The target is a cytochrome c from Pseudomonadota, possibly a single domain of the protein. The site is a largely helical surface with an adjoining loop, and the binder is a 76-residue minibinder.

Target sequence: MRHMMLVLSLLLPATLAQAQPPAPPQDTRQLVSMPDLPRSLMRSDMQDHLLALNEIIGHLAENKFDAAAETAEKRMGQSSMGKHAYIARGQGPGRFMPDTMRQMGWNMHDAATEFARVAKSGDQAKSLAALQQVTSSCAACHMSFRTR

Starting binder: MRLRDDVSDEEGFGYFRYFFGFDPDDEDGEGDRVLREVVRYLRQGRPDDAERALAEYLDEHPDDDSARAAKAFVFA

The predicted pose of the binder on its target:
């Protein structure tokens, strides 16, 4: 007596394994939490600092060293630090910053005041070296911290 | 921590007052007094004395977050 073996062929669906796209790079910067008002004032300052840097470079390109110095001191130097005091009403951004972020912010204002002093010498190479210290301070903070 | 010699005591006070978020409506308060002392110490190159002044203030004002931030800043 022949045993009829029913070979039940399980047709497994051939699912094509799709490669997942690589994940976007992780943002490893430290998130800094602060209220909306100081955060908005700080973002406004970051935009203004970029405009100020563009003007400083333009002045140096035209050998207008006194104008470069004045722009740097007024817009980015120690003299710029109080410009939001009236609006901030005791919500200055520094009280919400990590310690290293506060030091980087101060180092930027200090570097900009030093650039303003150096630029008055009228030496292009020294002025650009001092300006690099300003932009190095910007990079140090922006590579380390985020507010969003 | 050190202020530049070309920053007056009043300018330095104004910068710290804003940056650390001391209340501008509480003029002549103990917060303003300690900040003026801190600015003098920093101008003299005495950051340890500035930190000590803020630590003493904080013993009597333990909830002052602005002073706490300033103390951490001058300590570094």

Every structure and every change in binding described here is a computed prediction, not a measurement. Each mutant is made from the running best and compared with it.

Q: In the starting design, Tyr15 on the binder's first helix rests against the target's Gln78 and Met81. What does Y15N do to the predicted strength of the complex?

A: Weakens it. The mutant cannot be placed on the target with confidence. Asparagine is short and polar, and probably cannot cover Met81 as the ring does. The starting design remains the running best.

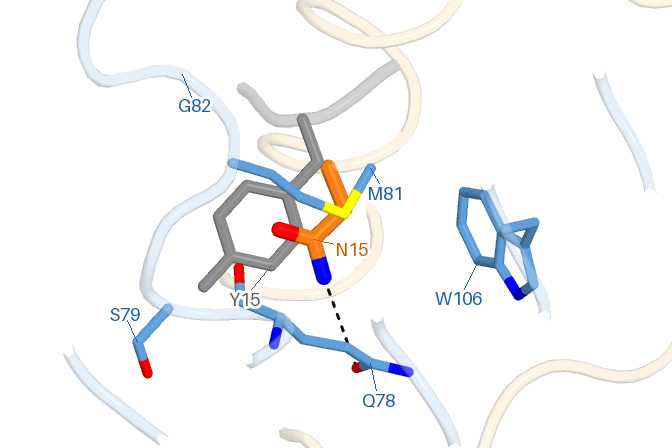
Y15N near the target's Gln78, Met81 and Trp106, with the old side chain gray, the new one orange and target residues blue. Dashes in these pictures mark polar contacts in a single prediction; a bond that most other predictions lack is treated as absent in the text.

Q: The binder's Asp6, in the opening loop, has no lasting contact, while its Tyr18, in the first helix, lies against the target's Gly82, His84, Ala85, Ala88, Gly92 and Pro93. How is predicted binding affected by D6N/Y18W?

A: Positively, by a large margin. Asn6 hydrogen-bonds to the target's Glu73 and Ser79. Trp18 keeps the old contacts except Gly82 and adds a backbone hydrogen bond with Gly92. An amide should suit Glu73 better than another acid, and the broad indole may cover its patch more fully, but the two effects cannot be separated. This mutant becomes the running best.

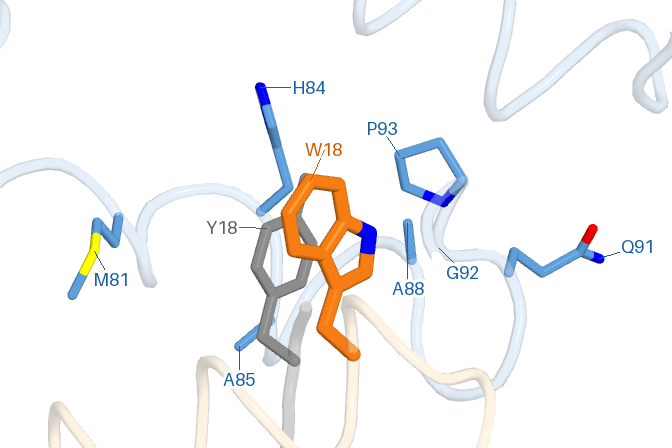
Y18W beside the target's His84, Ala85, Ala88, Gly92 and Pro93.

Q: The backbone of binder Arg2 hydrogen-bonds to the target's Gln78. Phe73, on the binder's fourth helix, meets Arg102, Gln103 and Trp106, with a backbone hydrogen bond to Gln103. Is R2Q/F73L predicted to be affinity-enhancing, affinity-reducing or neutral?

A: Affinity-reducing. Gln2 keeps the backbone bond, but Leu73 reaches only Arg102. Lost coverage of Gln103 and Trp106 may contribute, though neither swap is tested alone. Both are dropped.

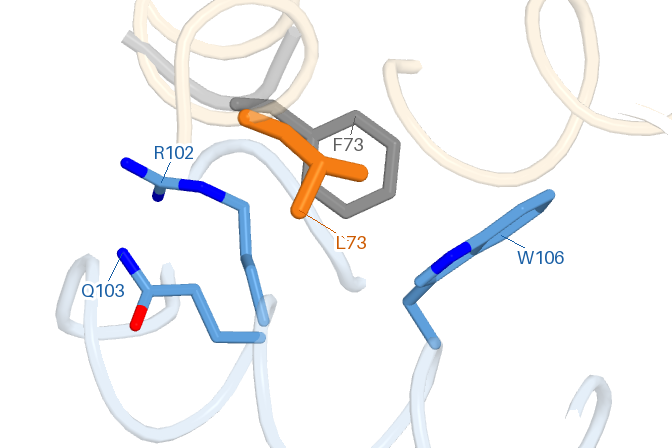
F73L with the target's Arg102, Gln103 and Trp106.

Q: Binder Arg2 holds Gln78 through its backbone, and Phe75, in the binder's tail, has no regular partner on the target. Does R2Y/F75L lose predicted affinity?

A: Yes, affinity is expected to fall. Tyr2 retains the backbone bond and Leu75 still finds no partner, so the local contacts explain little. Nearby, binder Phe73 loses its hydrogen bond to Gln103. The running best stands.

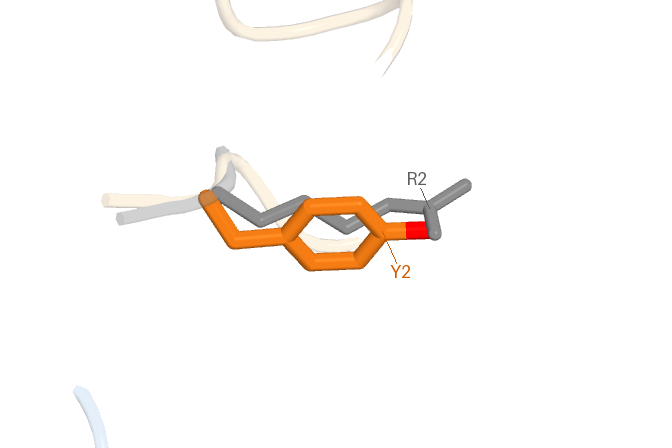
R2Y, with no target residue close enough to be drawn.

Q: Arg17, in the binder's first helix, sits near the like-charged Arg89 of the target. Ala72, in its fourth helix, grazes Asp99 and Arg102. What does R17L/A72F do to the modelled strength of the complex?

A: Weakens it greatly, and no reliable binding arrangement emerges. Removing a repulsion ought to help, but Phe72 may be too bulky for its space, or Arg17 may support the binder's own structure. Neither swap is kept.

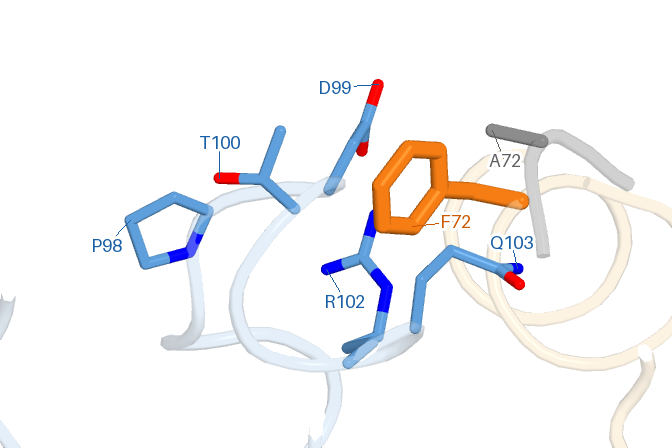
A72F laid onto the earlier design's pose, near the target's Asp99, Arg102 and Gln103.

Q: In the running best, binder Tyr15 leans on the target's Met81. How is predicted binding affected by Y15H?

A: Negatively. His15 touches Met81 and Gln78 and hydrogen-bonds to the Gln78 backbone. However, the binder's Arg2 and Arg4 lose their backbone bonds to Gln78, and Asn6 loses its bond to Glu73. As with asparagine, a smaller, more polar residue seems a poor substitute here. Tyr15 stays.

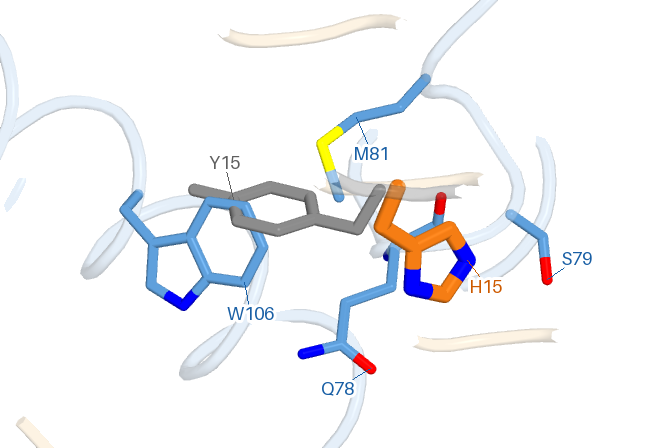
Y15H near the target's Gln78, Met81 and Trp106, with the old binder laid onto the new pose.

Q: Val7, in the binder's opening loop, touches the target's Gln78. Is V7S predicted to enhance affinity, reduce it or leave it alone?

A: It is predicted to reduce it. Ser7 still touches Gln78, and binder Asn6 even gains contacts with Glu73 and Ser79, so the contacts do not explain the decline. Valine may bury more nonpolar surface or stiffen the loop, and it is retained.

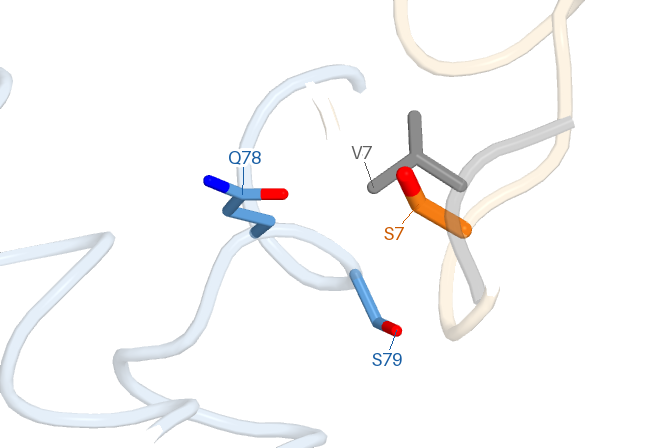
V7S beside the target's Gln78 and Ser79.

Q: Met1 and Leu3, in the binder's opening loop, both lie against the target's Trp106, and binder Arg17 is close to Arg89. Does M1F/L3E/R17W lose predicted affinity?

A: Yes, a great deal, and the model finds no trustworthy placement. Putting a charged glutamate where leucine meets an indole is a plausible cause. Yet this mutant also replaces Arg17, as R17L/A72F does, so the cause stays uncertain. All three swaps are discarded.

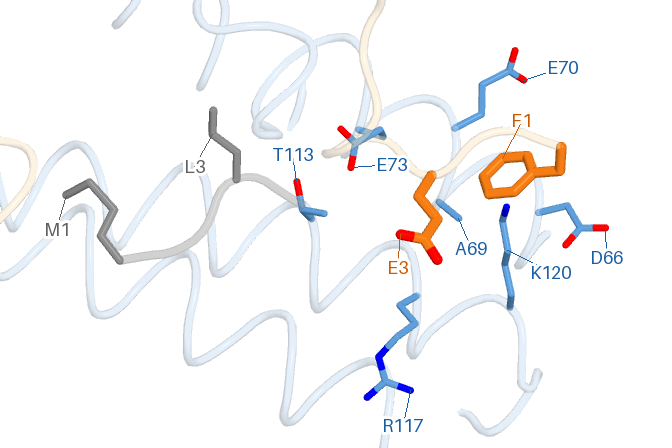
L3E and M1F laid onto the earlier design's pose, with target residues including Glu70, Glu73, Thr113 and Arg117.

Q: Binder Trp18 covers the target's patch from His84 to Pro93. Its neighbour Phe19 meets Pro93, Gly94, Met97 and Arg102, and binder Phe73 meets Arg102, Gln103 and Trp106. What does W18Y/F19W/F73A do to the predicted strength of the complex?

A: Nothing notable. Tyr18 keeps the patch and adds Leu41. Trp19 touches Gly94 and Met97 and makes backbone hydrogen bonds with Gly94 and Arg95, while Ala73 only brushes Arg102. Gains may offset losses, especially as the binder's Tyr15 and Ala76 now reach Trp106. The running best is unchanged.

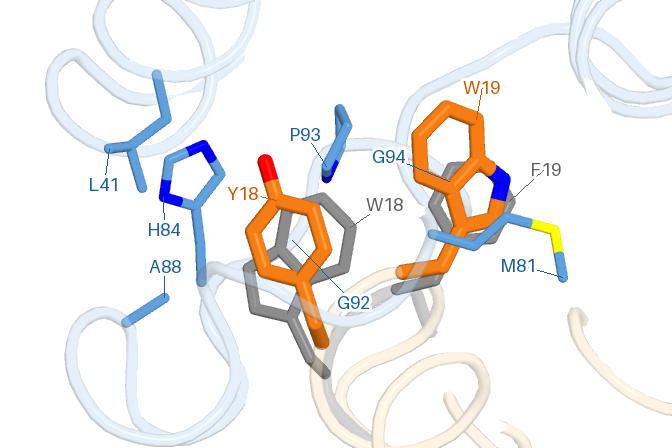
W18Y and F19W among the target's Leu41, His84, Ala88, Pro93 and Gly94.

Q: Gly14, within the binder's first helix, makes only glancing contact with the target's Ala85. How is computed binding affected by G14D?

A: Positively. Asp14 touches Ala85 just as lightly, so no new contact accounts for the gain. Replacing a flexible glycine may steady the helix that carries Tyr15, Trp18 and Phe19. This mutant is the new running best.

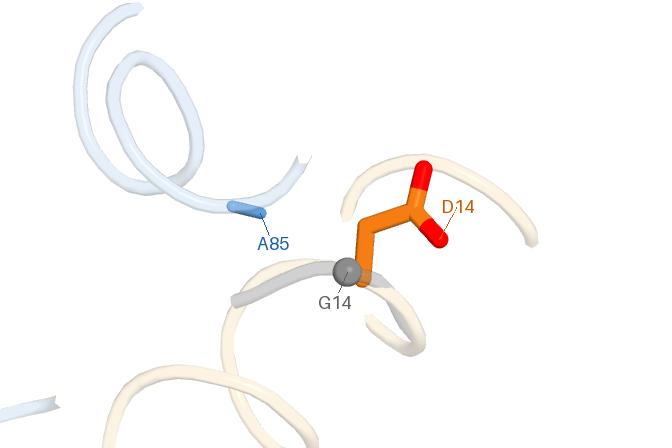
G14D next to the target's Ala85.

Q: With Asp14 in place, the binder's Trp18 and Phe19 still lie along the target's loop around Pro93, and Phe73 against Arg102, Gln103 and Trp106. Is W18Y/F19W/F73R predicted to be affinity-enhancing, affinity-reducing or neutral?

A: Strongly affinity-reducing, with no dependable pose. The same swaps at 18 and 19 are tolerated alongside Ala73, which suggests that Arg73 is repelled by the target's Arg102. The comparison is imperfect, because only this mutant carries Asp14. It is set aside.

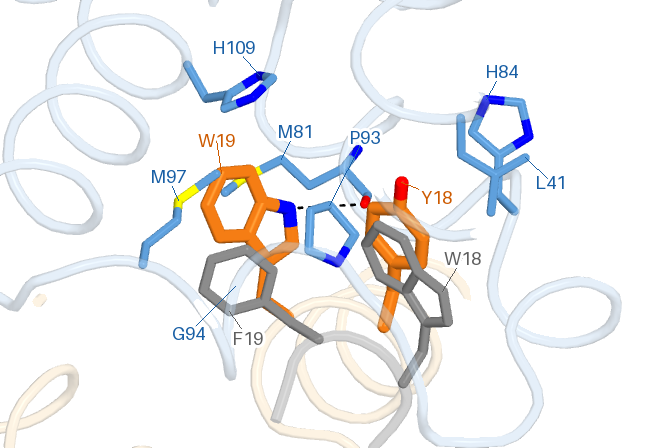
W18Y and F19W near the target's Leu41, Met81, His84, Pro93 and Met97.

Q: Binder Leu3 touches the target's Trp106, Tyr15 touches Met81 and Trp106, and Phe20, also in the first helix, touches Gly94 and Arg102. Does L3I/Y15F/F20Y lose predicted affinity?

A: Yes, it does. Phe15 and Tyr20 keep the same partners, but Ile3 only skims Gln78 and Trp106, and the binder's Phe73 and Ala76 lose a hydrogen bond and a contact, respectively, with Gln103. Even conservative swaps may shift the fit, though none can be singled out. The running best holds.

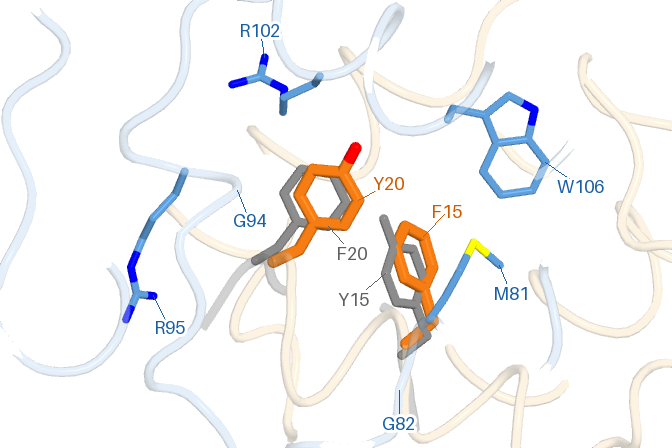
F20Y and Y15F with the target's Met81, Gly94, Arg102 and Trp106.

Q: The binder's Phe20 and Phe73 both rest against the target's Arg102, with Phe20 also meeting Gly94, and Phe73 meeting Gln103 and Trp106. What does F20E/F73Y do to the predicted strength of the complex?

A: Weakens it severely, leaving the binder's position uncertain. Glutamate might be expected to pair with Arg102, but it removes a ring that may serve both the interface and the binder's core. The added hydroxyl at 73 could also interfere. Neither swap is carried forward.

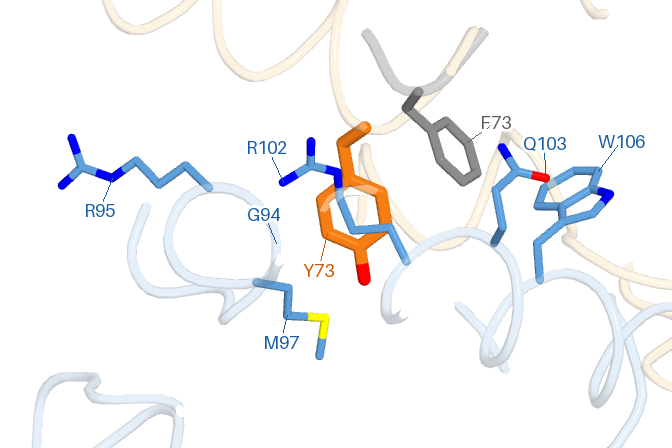
F73Y laid onto the earlier design's pose, beside the target's Arg102, Gln103 and Trp106.

Q: Binder Phe19 lies against the target's Pro93, Gly94, Met97 and Arg102, with a backbone bond to Gly94. On the binder's fourth helix, Ala69 touches Arg95, and Phe73 touches Arg102, Gln103 and Trp106. How is predicted binding affected by F19M/A69D/F73M?

A: Positively. Asp69 forms a salt bridge with Arg102, despite lying near the target's Asp99. Met19 keeps Gly94, Met97 and Arg102, and its backbone bond moves to Arg95. Met73 keeps all its partners, though not the hydrogen bond to Gln103. The charge pair and the pliable nonpolar methionines may each help, but their shares are unknown. This becomes the running best.

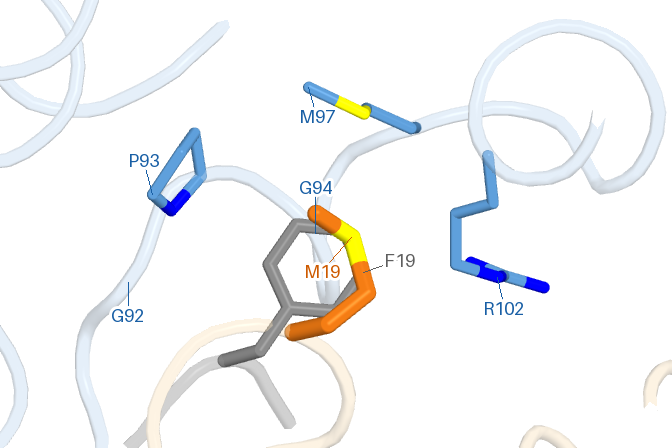
F19M beside the target's Pro93, Gly94, Met97 and Arg102.

Q: Ala76, at the binder's C-terminus, touches the target's Gln103. Is A76G predicted to be affinity-enhancing, affinity-reducing or neutral?

A: Sharply affinity-reducing. Gly76 makes no lasting contact, and farther away binder Met19 loses its contact with Gly94 and its backbone bond with Arg95. One methyl group hardly explains so large a change, though a looser tail may let the binder shift. Ala76 stays.

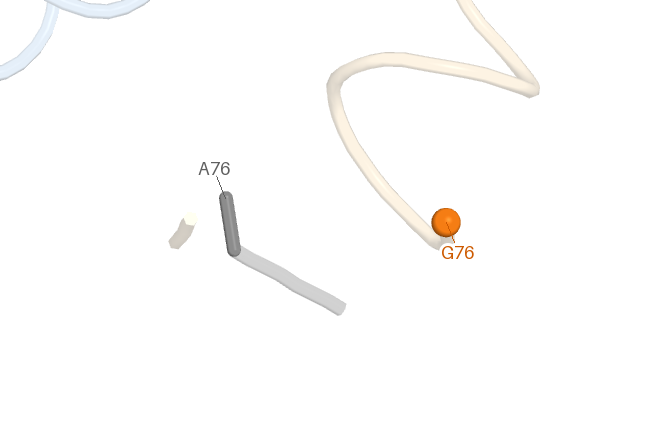
A76G with the old binder laid onto the new pose and no target residue close enough to be drawn.

Q: Glu11, in the binder's first helix, sits against the target's Ser79. Does E11A lose predicted affinity?

A: No, it is expected to gain affinity. Ala11 still touches Ser79. Binder Met19 regains Pro93 and trades its backbone bond with Arg95 for one with Gly94, while Leu3 leaves Trp106. Alanine favors helices and may spare the cost of partly burying a charge. The swap is kept.

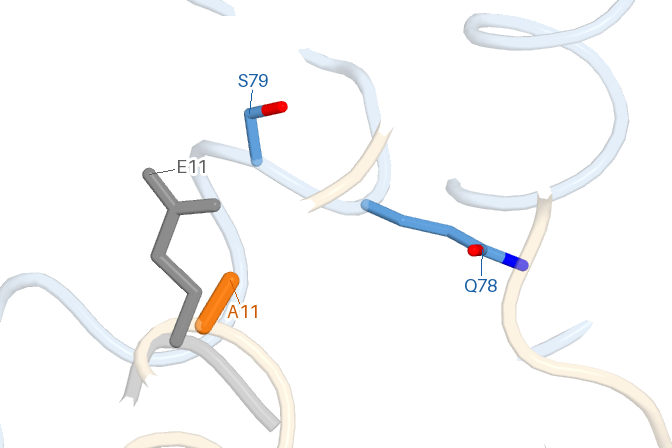
E11A beside the target's Gln78 and Ser79.

That mutant is the best design overall. It carries D6N/E11A/G14D/Y18W/F19M/A69D/F73M, has a confidently modelled interface, and is predicted to bind far better than the starting design.

Final binder: MRLRDNVSDEAGFDYFRWMFGFDPDDEDGEGDRVLREVVRYLRQGRPDDAERALAEYLDEHPDDDSARDAKAMVFA

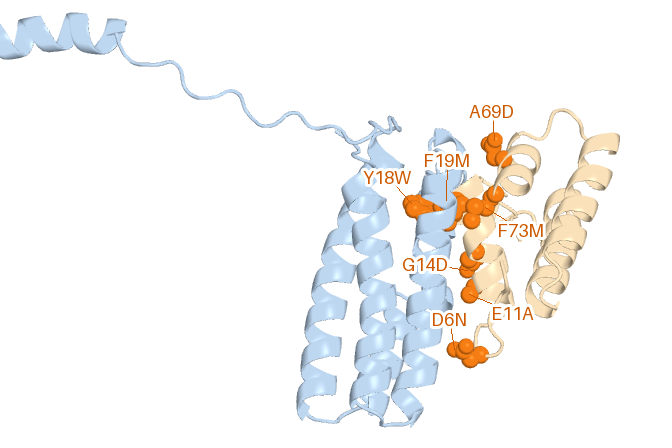
The whole final complex, with the target pale blue, the binder pale orange and the side chains that differ from the start shown as orange spheres.

For this target, the predictions favor an interface built around the binder's first helix. They favor tyrosine at 15 against the target's Met81 and Trp106, a large aromatic at 18 over His84, Ala85, Ala88 and Pro93, and sizeable nonpolar residues at 19 and 20 against Gly94 and Arg102. Within that helix, alanine is preferred to glutamate at 11, and aspartate to glycine at 14.

On one flank, the favored design has Asn6 hydrogen-bonding to the target's Glu73, Val7 against Gln78, and Arg4, never varied, forming salt bridges with Asp110 and Glu114. On the other, it has Met73 against Arg102 and Trp106, and Asp69 beside Arg95, although the salt bridge from Asp69 to Arg102 is not seen in the final model.

The predictions argue against asparagine or histidine at binder position 15, serine at 7, glycine at 76 and, probably, arginine at 73. Glutamate at 3 or 20, a bulky residue at 72 and replacement of Arg17 also call for caution, though each appears only in combination with other swaps.